Side-chain changes in a minibinder against a bacterial pyridoxamine 5'-phosphate oxidase N-terminal domain-containing protein

The binder covers a largely hydrophobic surface on its target, a bacterial pyridoxamine 5'-phosphate oxidase N-terminal domain-containing protein. A helix and the loop after it present isoleucine, phenylalanine and proline side chains. Beside them lie strands with accessible backbone groups and a helical segment bearing arginine and lysine.

Target sequence: MSDEIKKEILSYLSGHLYLNLATINSNDPAQPHVSTVAYVNEGFDLYFATSVKSRKFANLKNNPKVALTIDEDEADWMKITGLQIEGEAEVVKEDQLPSVFGIYSDKFPIIKTFPANPDYRFIKITPREAWMLDYRKGFAHRDYLEL

The starting minibinder has 69 residues, forming four helices and a C-terminal tail: MTFFAWLFTLDEETQKKELKAWLKANIEKIGDSQPDVVRFYKSLLKQVDDVSAQDILNALEKLFFDNSD

A model of the two together, with the target as the first chain:
């Protein structure tokens, strides 16, 4: 049961390009911030890139807690799927950068064409909890996984 | 040297020619495996004659790294 849900979530992570990231605003914790990022996964771990000048970077530096969704605009209610994750984010350390850049650029090869920019960082999201919506298994069907 | 770093050593007419070729090659290579990425590259291909290669690079960097919010 848990192994089957893990396989479904991993397949969903591998099958999508973008996630909607929620961060806690550093200048107003009562005001949520959301943005869309291109991501890659390695197992359950997620990686995306951002500038050190972005609001999401400032937010994550101040508070590592994140929530995110990955879903599709599906009109057929018998086919609705979606993934919700809560977890923590951290800046990828220098010794892990070659590995992370490798898997990220394998998914998005255009990145290999970019000039170097010292302002860019990779962010690792470590999931703690996941909810997998899948109406193909039944109306309003939702699986839960603690990581 | 990266593709865009090399590209910017060329004159503007050649930059457009080489960028078109690069985009076409990657559309073919990706094929059906990532349809949203192919759609994006096809959109860039339509714009190469109307915008500079620098504008295209800026848009790509914004998409993947700036994520301006």

All structures and outcomes here come from a prediction model rather than experiment, so real binding may differ. Each variant is built on and compared with the working design, the best one so far.

1. F3N puts a small amide in the binder's first helix, where Phe3 rests against the target's Thr113. Predicted binding is greatly reduced, and the change is dropped. The variant cannot be placed reliably on the target, so its contacts are unknown. The ring may be needed to cover Thr113, to support the binder's fold, or both.

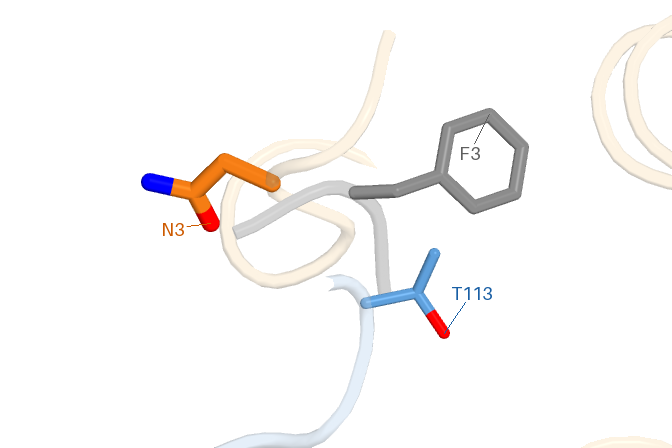
F3N near target Thr113, with the variant laid onto the earlier pose, the old side chain gray, the new one orange and target residues blue. Dashes in these pictures mark polar contacts in a single prediction; a bond that most other predictions lack is treated as absent in the text.

2. F4Y+V37T+L57D makes three binder positions more polar. Phe4 lies against the target's Thr113 and shares a backbone hydrogen bond with it, Val37 grazes target Leu17, and Leu57 covers target Phe114 and Pro115. The modelled interface deteriorates sharply, leaving the working design as it was. No dependable pose emerges. A carboxylate facing nonpolar side chains is a plausible cause, but the three effects cannot be separated.

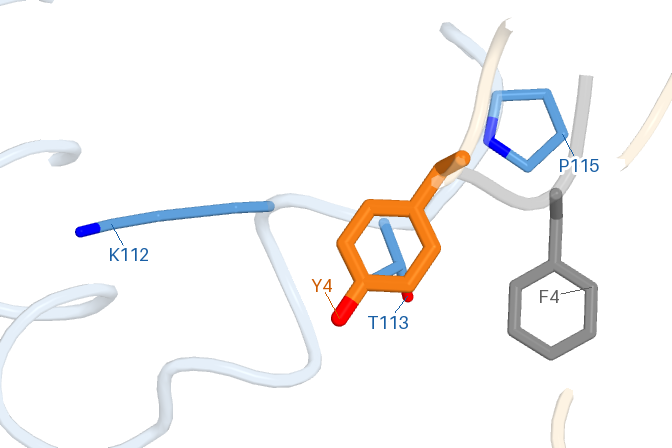
F4Y laid onto the earlier pose, beside target Lys112, Thr113 and Pro115.

3. F65M alters the start of the binder's tail, where Phe65 sits among the target's Ala49, Ile111, Phe114 and Tyr120 and pairs its backbone with that of Ser51. The modelled interface improves, and Met65 is carried forward. It still touches Ala49, Phe114 and Tyr120, but its backbone partner becomes target Thr50. Binder Glu61 and Asp66 gain hydrogen bonds to target Tyr120 and Thr50, respectively, while the tail gives up some contacts with target Arg55 and Lys56. The flexible methionine may let this version of the tail settle better against the strands.

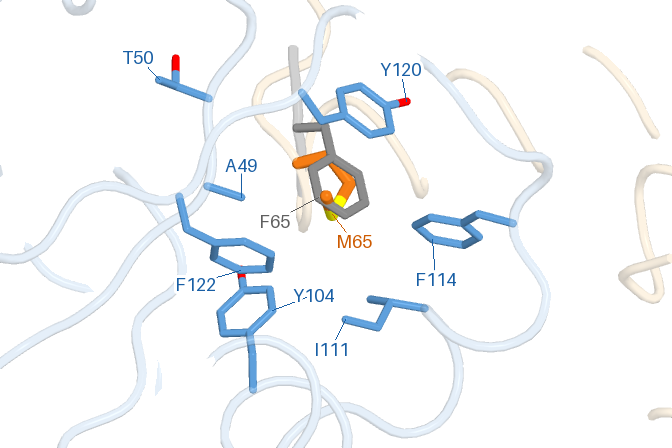
F65M among target Ala49, Thr50, Ile111, Phe114 and Tyr120.

4. M65V shortens that same side chain, which touches the target's Ala49, Phe114 and Tyr120. Predicted binding is reduced, so methionine stays. Valine contacts target Ala49, Thr50 and Tyr120 but misses Phe114, and the hydrogen bonds to Thr50 disappear. A short, β-branched residue probably cannot reach far enough into this pocket.

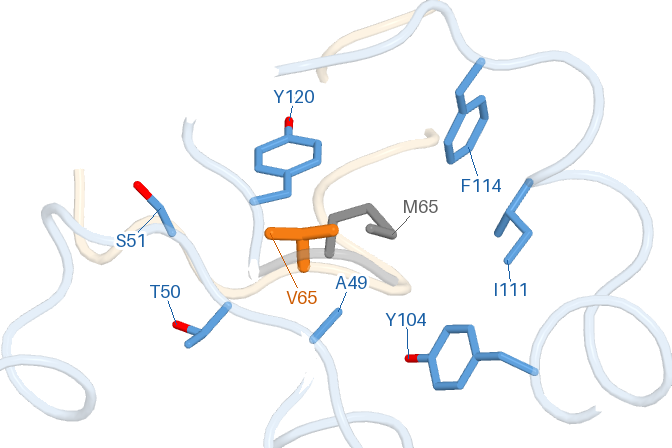
M65V with target Ala49, Thr50, Phe114 and Tyr120.

5. N67L replaces a tail asparagine that touches and hydrogen-bonds to the target's Tyr120. Predicted binding is improved, and this becomes the working design. Leu67 lies instead against target Tyr18 and Thr36, pairing its backbone with that of Thr36. Binder Met65 gains a backbone bond to target Ala38, and binder Glu61 switches from target Tyr120 to Asn117. Leucine's nonpolar contacts appear to hold the tail alongside the target strand, where the backbones can pair.

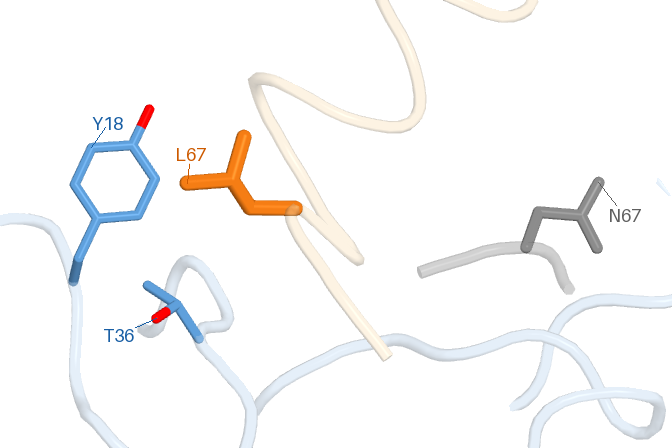
N67L beside target Tyr18 and Thr36, with the old binder laid onto the new pose.

6. L60W enlarges a residue in the binder's fourth helix that contacts the target's Ile110 and Phe114. Predicted binding is essentially unchanged, and leucine is retained. Tryptophan meets the same partners. Binder Phe64 gains packing while binder Tyr41 and Met65 lose some, so the extra bulk may simply redistribute contact.

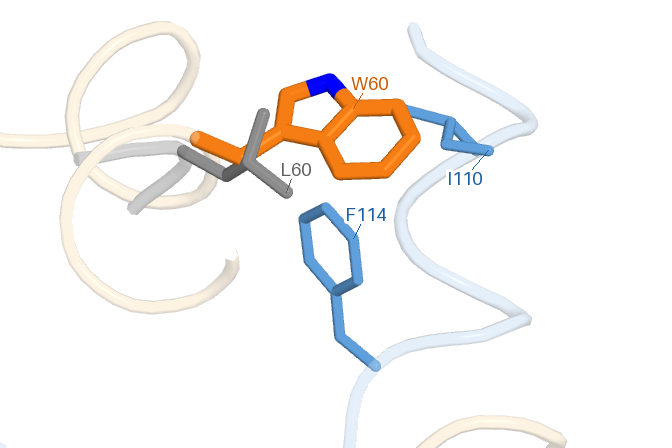
L60W against target Ile110 and Phe114.

7. Y41L+L63F+M65F spans the binder's third helix, fourth helix and tail. Tyr41 leans on the target's Ile110, the Leu63 backbone hydrogen-bonds to target Tyr18, and Met65 now contacts target Ala49, Ile111, Phe114 and Tyr120. The modelled interface improves, and all three changes are kept. Leu41 preserves the Ile110 contact, Phe63 adds packing against target Leu17 and Tyr18, and Phe65 also reaches target Tyr104. Phenylalanine fared worse than methionine at 65 in variant 3. The rearranged tail may now suit the ring, or the other changes may outweigh its cost.

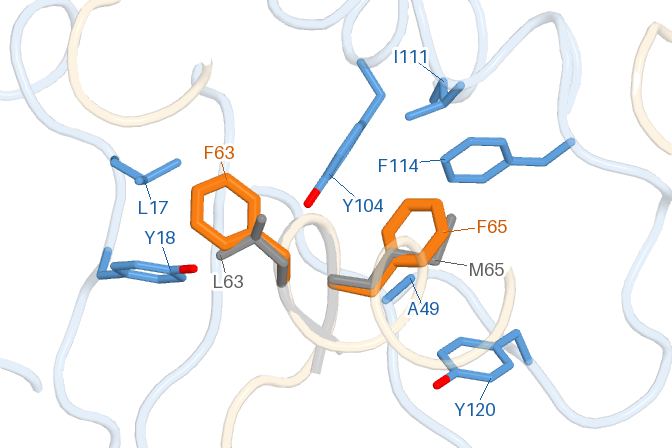
M65F and L63F with target Leu17, Tyr18, Tyr104, Phe114 and Tyr120.

8. S68T adds a methyl group to a tail serine that hydrogen-bonds with the target's Thr36 and Lys56. The modelled interface holds steady, and the change is not adopted. Threonine makes the same bonds, presumably because they need only the backbone and a hydroxyl group.

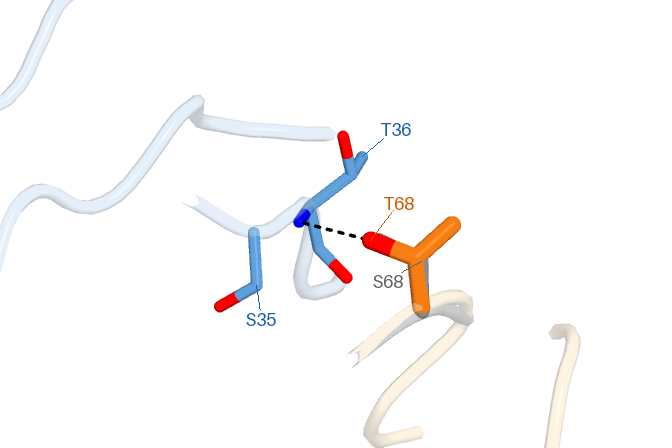
S68T beside target Ser35 and Thr36.

9. D36E lengthens an acidic residue in the binder's third helix that only brushes the target's Leu17. With predicted binding about the same, aspartate remains. Glutamate keeps both the charge and the marginal contact, which likely explains the lack of effect.

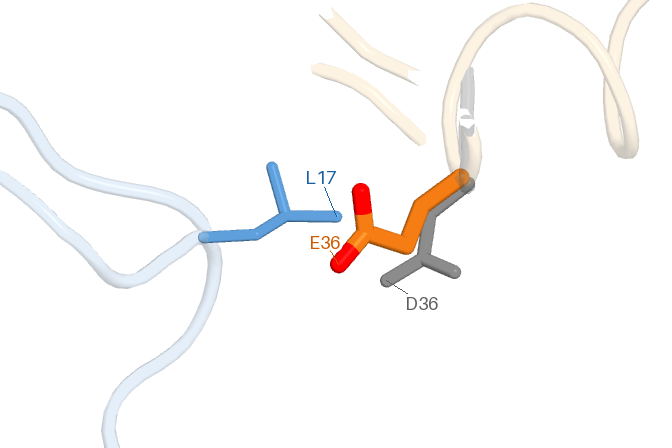
D36E near target Leu17.

10. L67E introduces a charge where the binder's leucine rests on the target's Tyr18 and Thr36. The modelled interface deteriorates greatly, and the variant is set aside. Glutamate finds no lasting partner, and neighbouring tail residues lose hydrogen bonds to target Thr36, Ser51 and Arg55. A carboxylate is costly to remove from water, so it probably leaves this patch and loosens the tail.

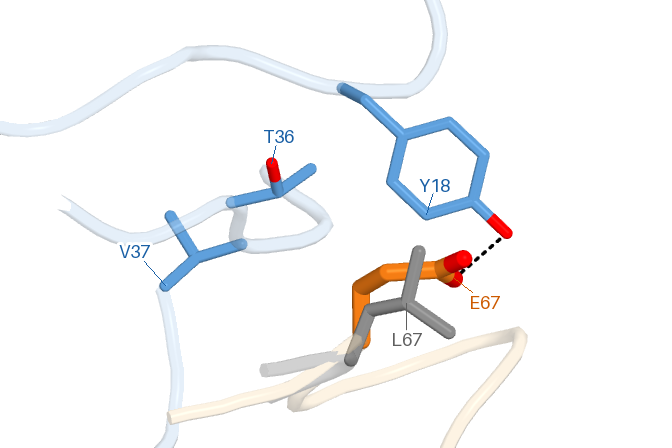
L67E with target Tyr18, Thr36 and Val37.

11. L67Y offers an aromatic ring to the same leucine partners, target Tyr18 and Thr36. Predicted binding is reduced, and Leu67 stays. Tyrosine touches both but lacks the backbone bond to Thr36, and tail hydrogen bonds to target Ser51, Arg55 and Lys56 are lost. The ring may be too bulky to let the backbones align.

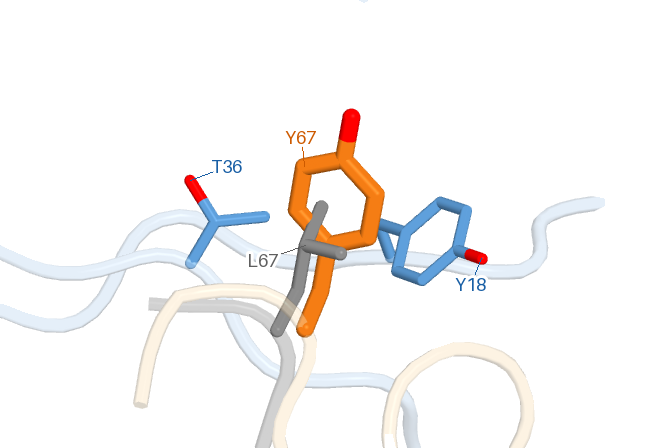
L67Y against target Tyr18 and Thr36.

12. V37M extends a residue in the binder's third helix that now skims the target's Phe108. The modelled interface deteriorates, so valine is kept. Methionine makes fuller contact with Phe108, but binder Gln34 loses its hydrogen bond to the backbone of target Lys107. The longer side chain may nudge the adjoining binder loop out of position.

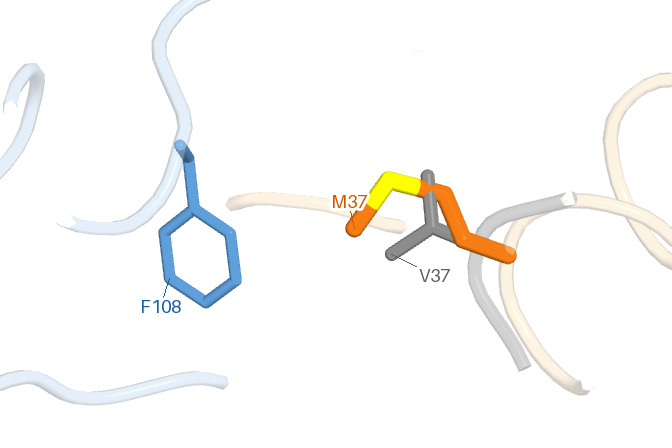
V37M beside target Phe108.

13. F63L+F64I+L67G trims three binder side chains. Phe63 covers the target's Leu17 and Tyr18, Phe64 contacts target Phe108, Ile110, Ile111 and Phe114, and Leu67 meets target Tyr18 and Thr36. Predicted binding is sharply reduced, and none of the changes is kept. Ile64 stays in the hydrophobic patch but misses Phe114, Leu63 scarcely reaches the target, and Gly67 has no stable contact. Binder Phe65 also loses its backbone bond to target Ala38. Less buried surface and a more flexible tail probably both contribute, though no single change can be blamed.

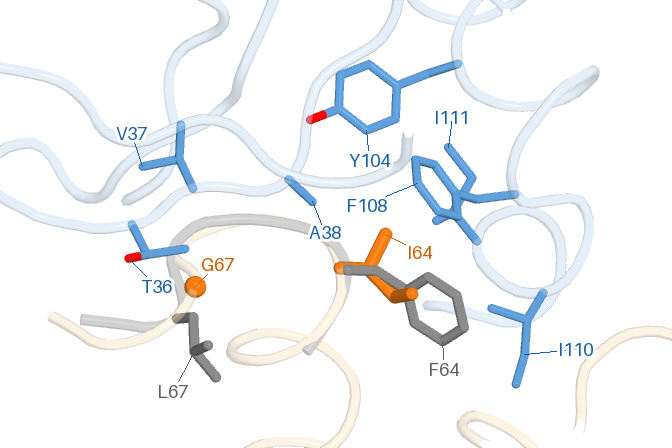
F64I and L67G with target Thr36, Ala38, Tyr104, Phe108, Ile110 and Ile111.

14. D69S neutralizes the binder's last side chain. Asp69 touches the target's Ser54 and Arg55 and forms a salt bridge with its Lys56. Predicted binding is effectively unchanged, and the working design keeps aspartate. Serine hydrogen-bonds to target Tyr120 instead. An exposed salt bridge at a mobile chain end may be worth little, or the new contacts may compensate.

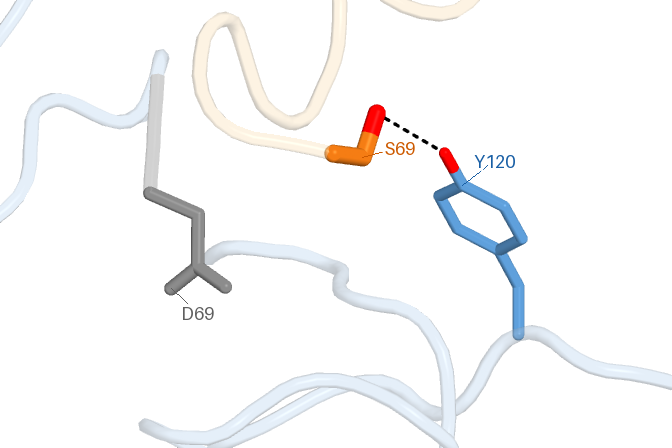
D69S near target Tyr120, with the old binder laid onto the new pose.

15. V37K places a long, positively charged side chain where the binder's valine lightly touches the target's Phe108. The modelled interface deteriorates severely, and the change is discarded. Lysine makes no persistent contact, binder Asn26 and Leu41 leave target Ile110, and the bond from binder Gln34 to target Lys107 is lost again. Length seems unwelcome here, as with methionine, and a charge beside a nonpolar surface probably adds to the cost.

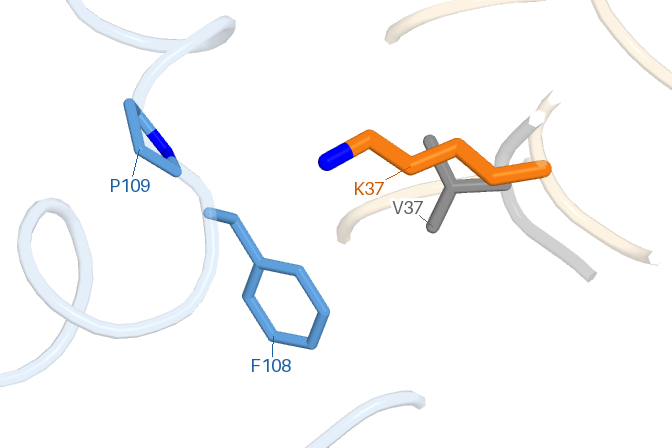
V37K near target Phe108 and Pro109.

16. L67F sets a purely nonpolar ring where the binder's leucine meets the target's Tyr18 and Thr36. Predicted binding is reduced, leaving leucine in place. Like tyrosine, phenylalanine keeps the packing but forfeits the Thr36 backbone bond and the same tail hydrogen bonds. This points to ring size or shape, rather than tyrosine's hydroxyl, as the difficulty.

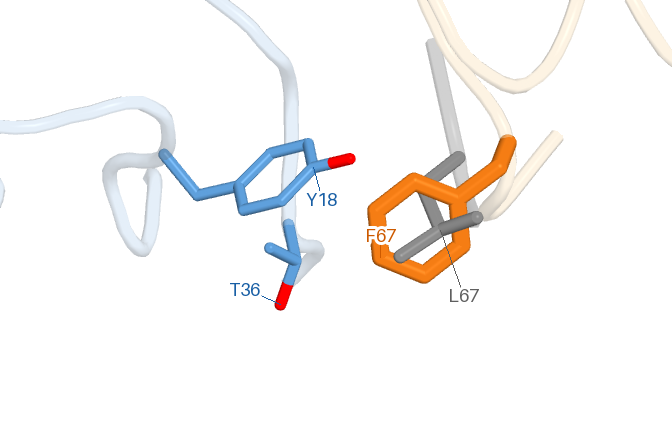
L67F against target Tyr18 and Thr36.

17. W22F shrinks an aromatic residue in the binder's second helix that lies on the target's Ile110 and Thr113. The modelled interface improves, and Phe22 joins the working design. Its partners are the same, so the contacts do not explain the gain. The smaller ring may simply fit more easily.

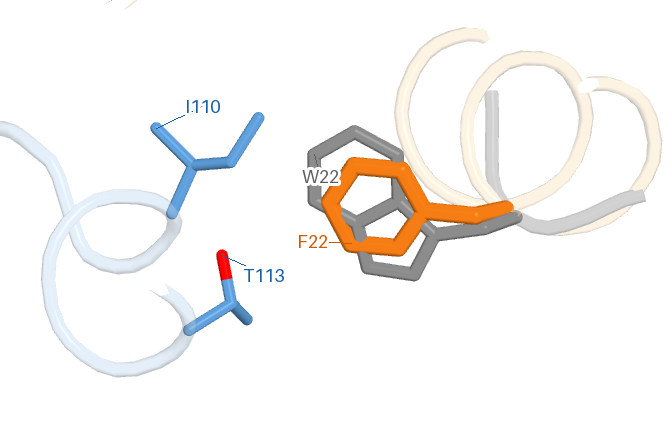
W22F beside target Ile110 and Thr113.

18. F4T puts a small polar residue in the binder's first helix, where Phe4 spans the target's Thr113, Phe114 and Pro115 and shares a backbone bond with Thr113. Predicted binding is greatly reduced, and phenylalanine is retained. Threonine keeps only the Pro115 contact, and binder Thr2 and Leu41 lose packing too. The ring probably anchors the binder's N-terminal end across this part of the target.

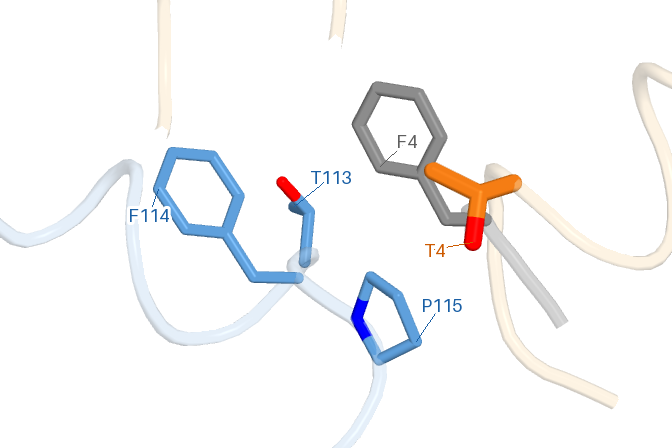
F4T with target Thr113, Phe114 and Pro115.

The best design is variant 17, which differs from the start by W22F+Y41L+L63F+N67L, position 65 having returned to phenylalanine. Its interface is modelled with confidence, and its predicted binding is greatly improved over the start.

Final sequence: MTFFAWLFTLDEETQKKELKAFLKANIEKIGDSQPDVVRFLKSLLKQVDDVSAQDILNALEKFFFDLSD

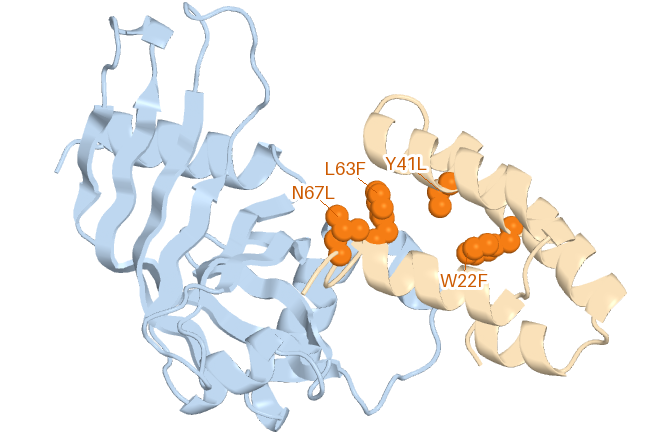
The whole final complex, with the target pale blue, the binder pale orange and the side chains that differ from the start as orange spheres.

The predictions favor a binder that covers the target's hydrophobic stretch from Phe108 to Pro115 with nonpolar side chains. On the binder, that means phenylalanine at 3 and 4, and phenylalanine over tryptophan at 22. Binder Leu41, Leu57 and Phe64 share this patch, and Phe63 covers target Leu17 and Tyr18, although these four positions are changed only in combinations.

Along the target's strands, the predictions favor a tail that pairs backbone with backbone. Binder position 65 calls for a large hydrophobic residue, methionine or phenylalanine depending on its neighbours, and position 67 does best with leucine. Binder position 37 prefers compact valine, while the changes tried at 36, 60, 68 and 69 make little difference. The binder should avoid small polar residues at 3 and 4, valine at 65, long side chains at 37, and a negative charge or an aromatic ring at 67.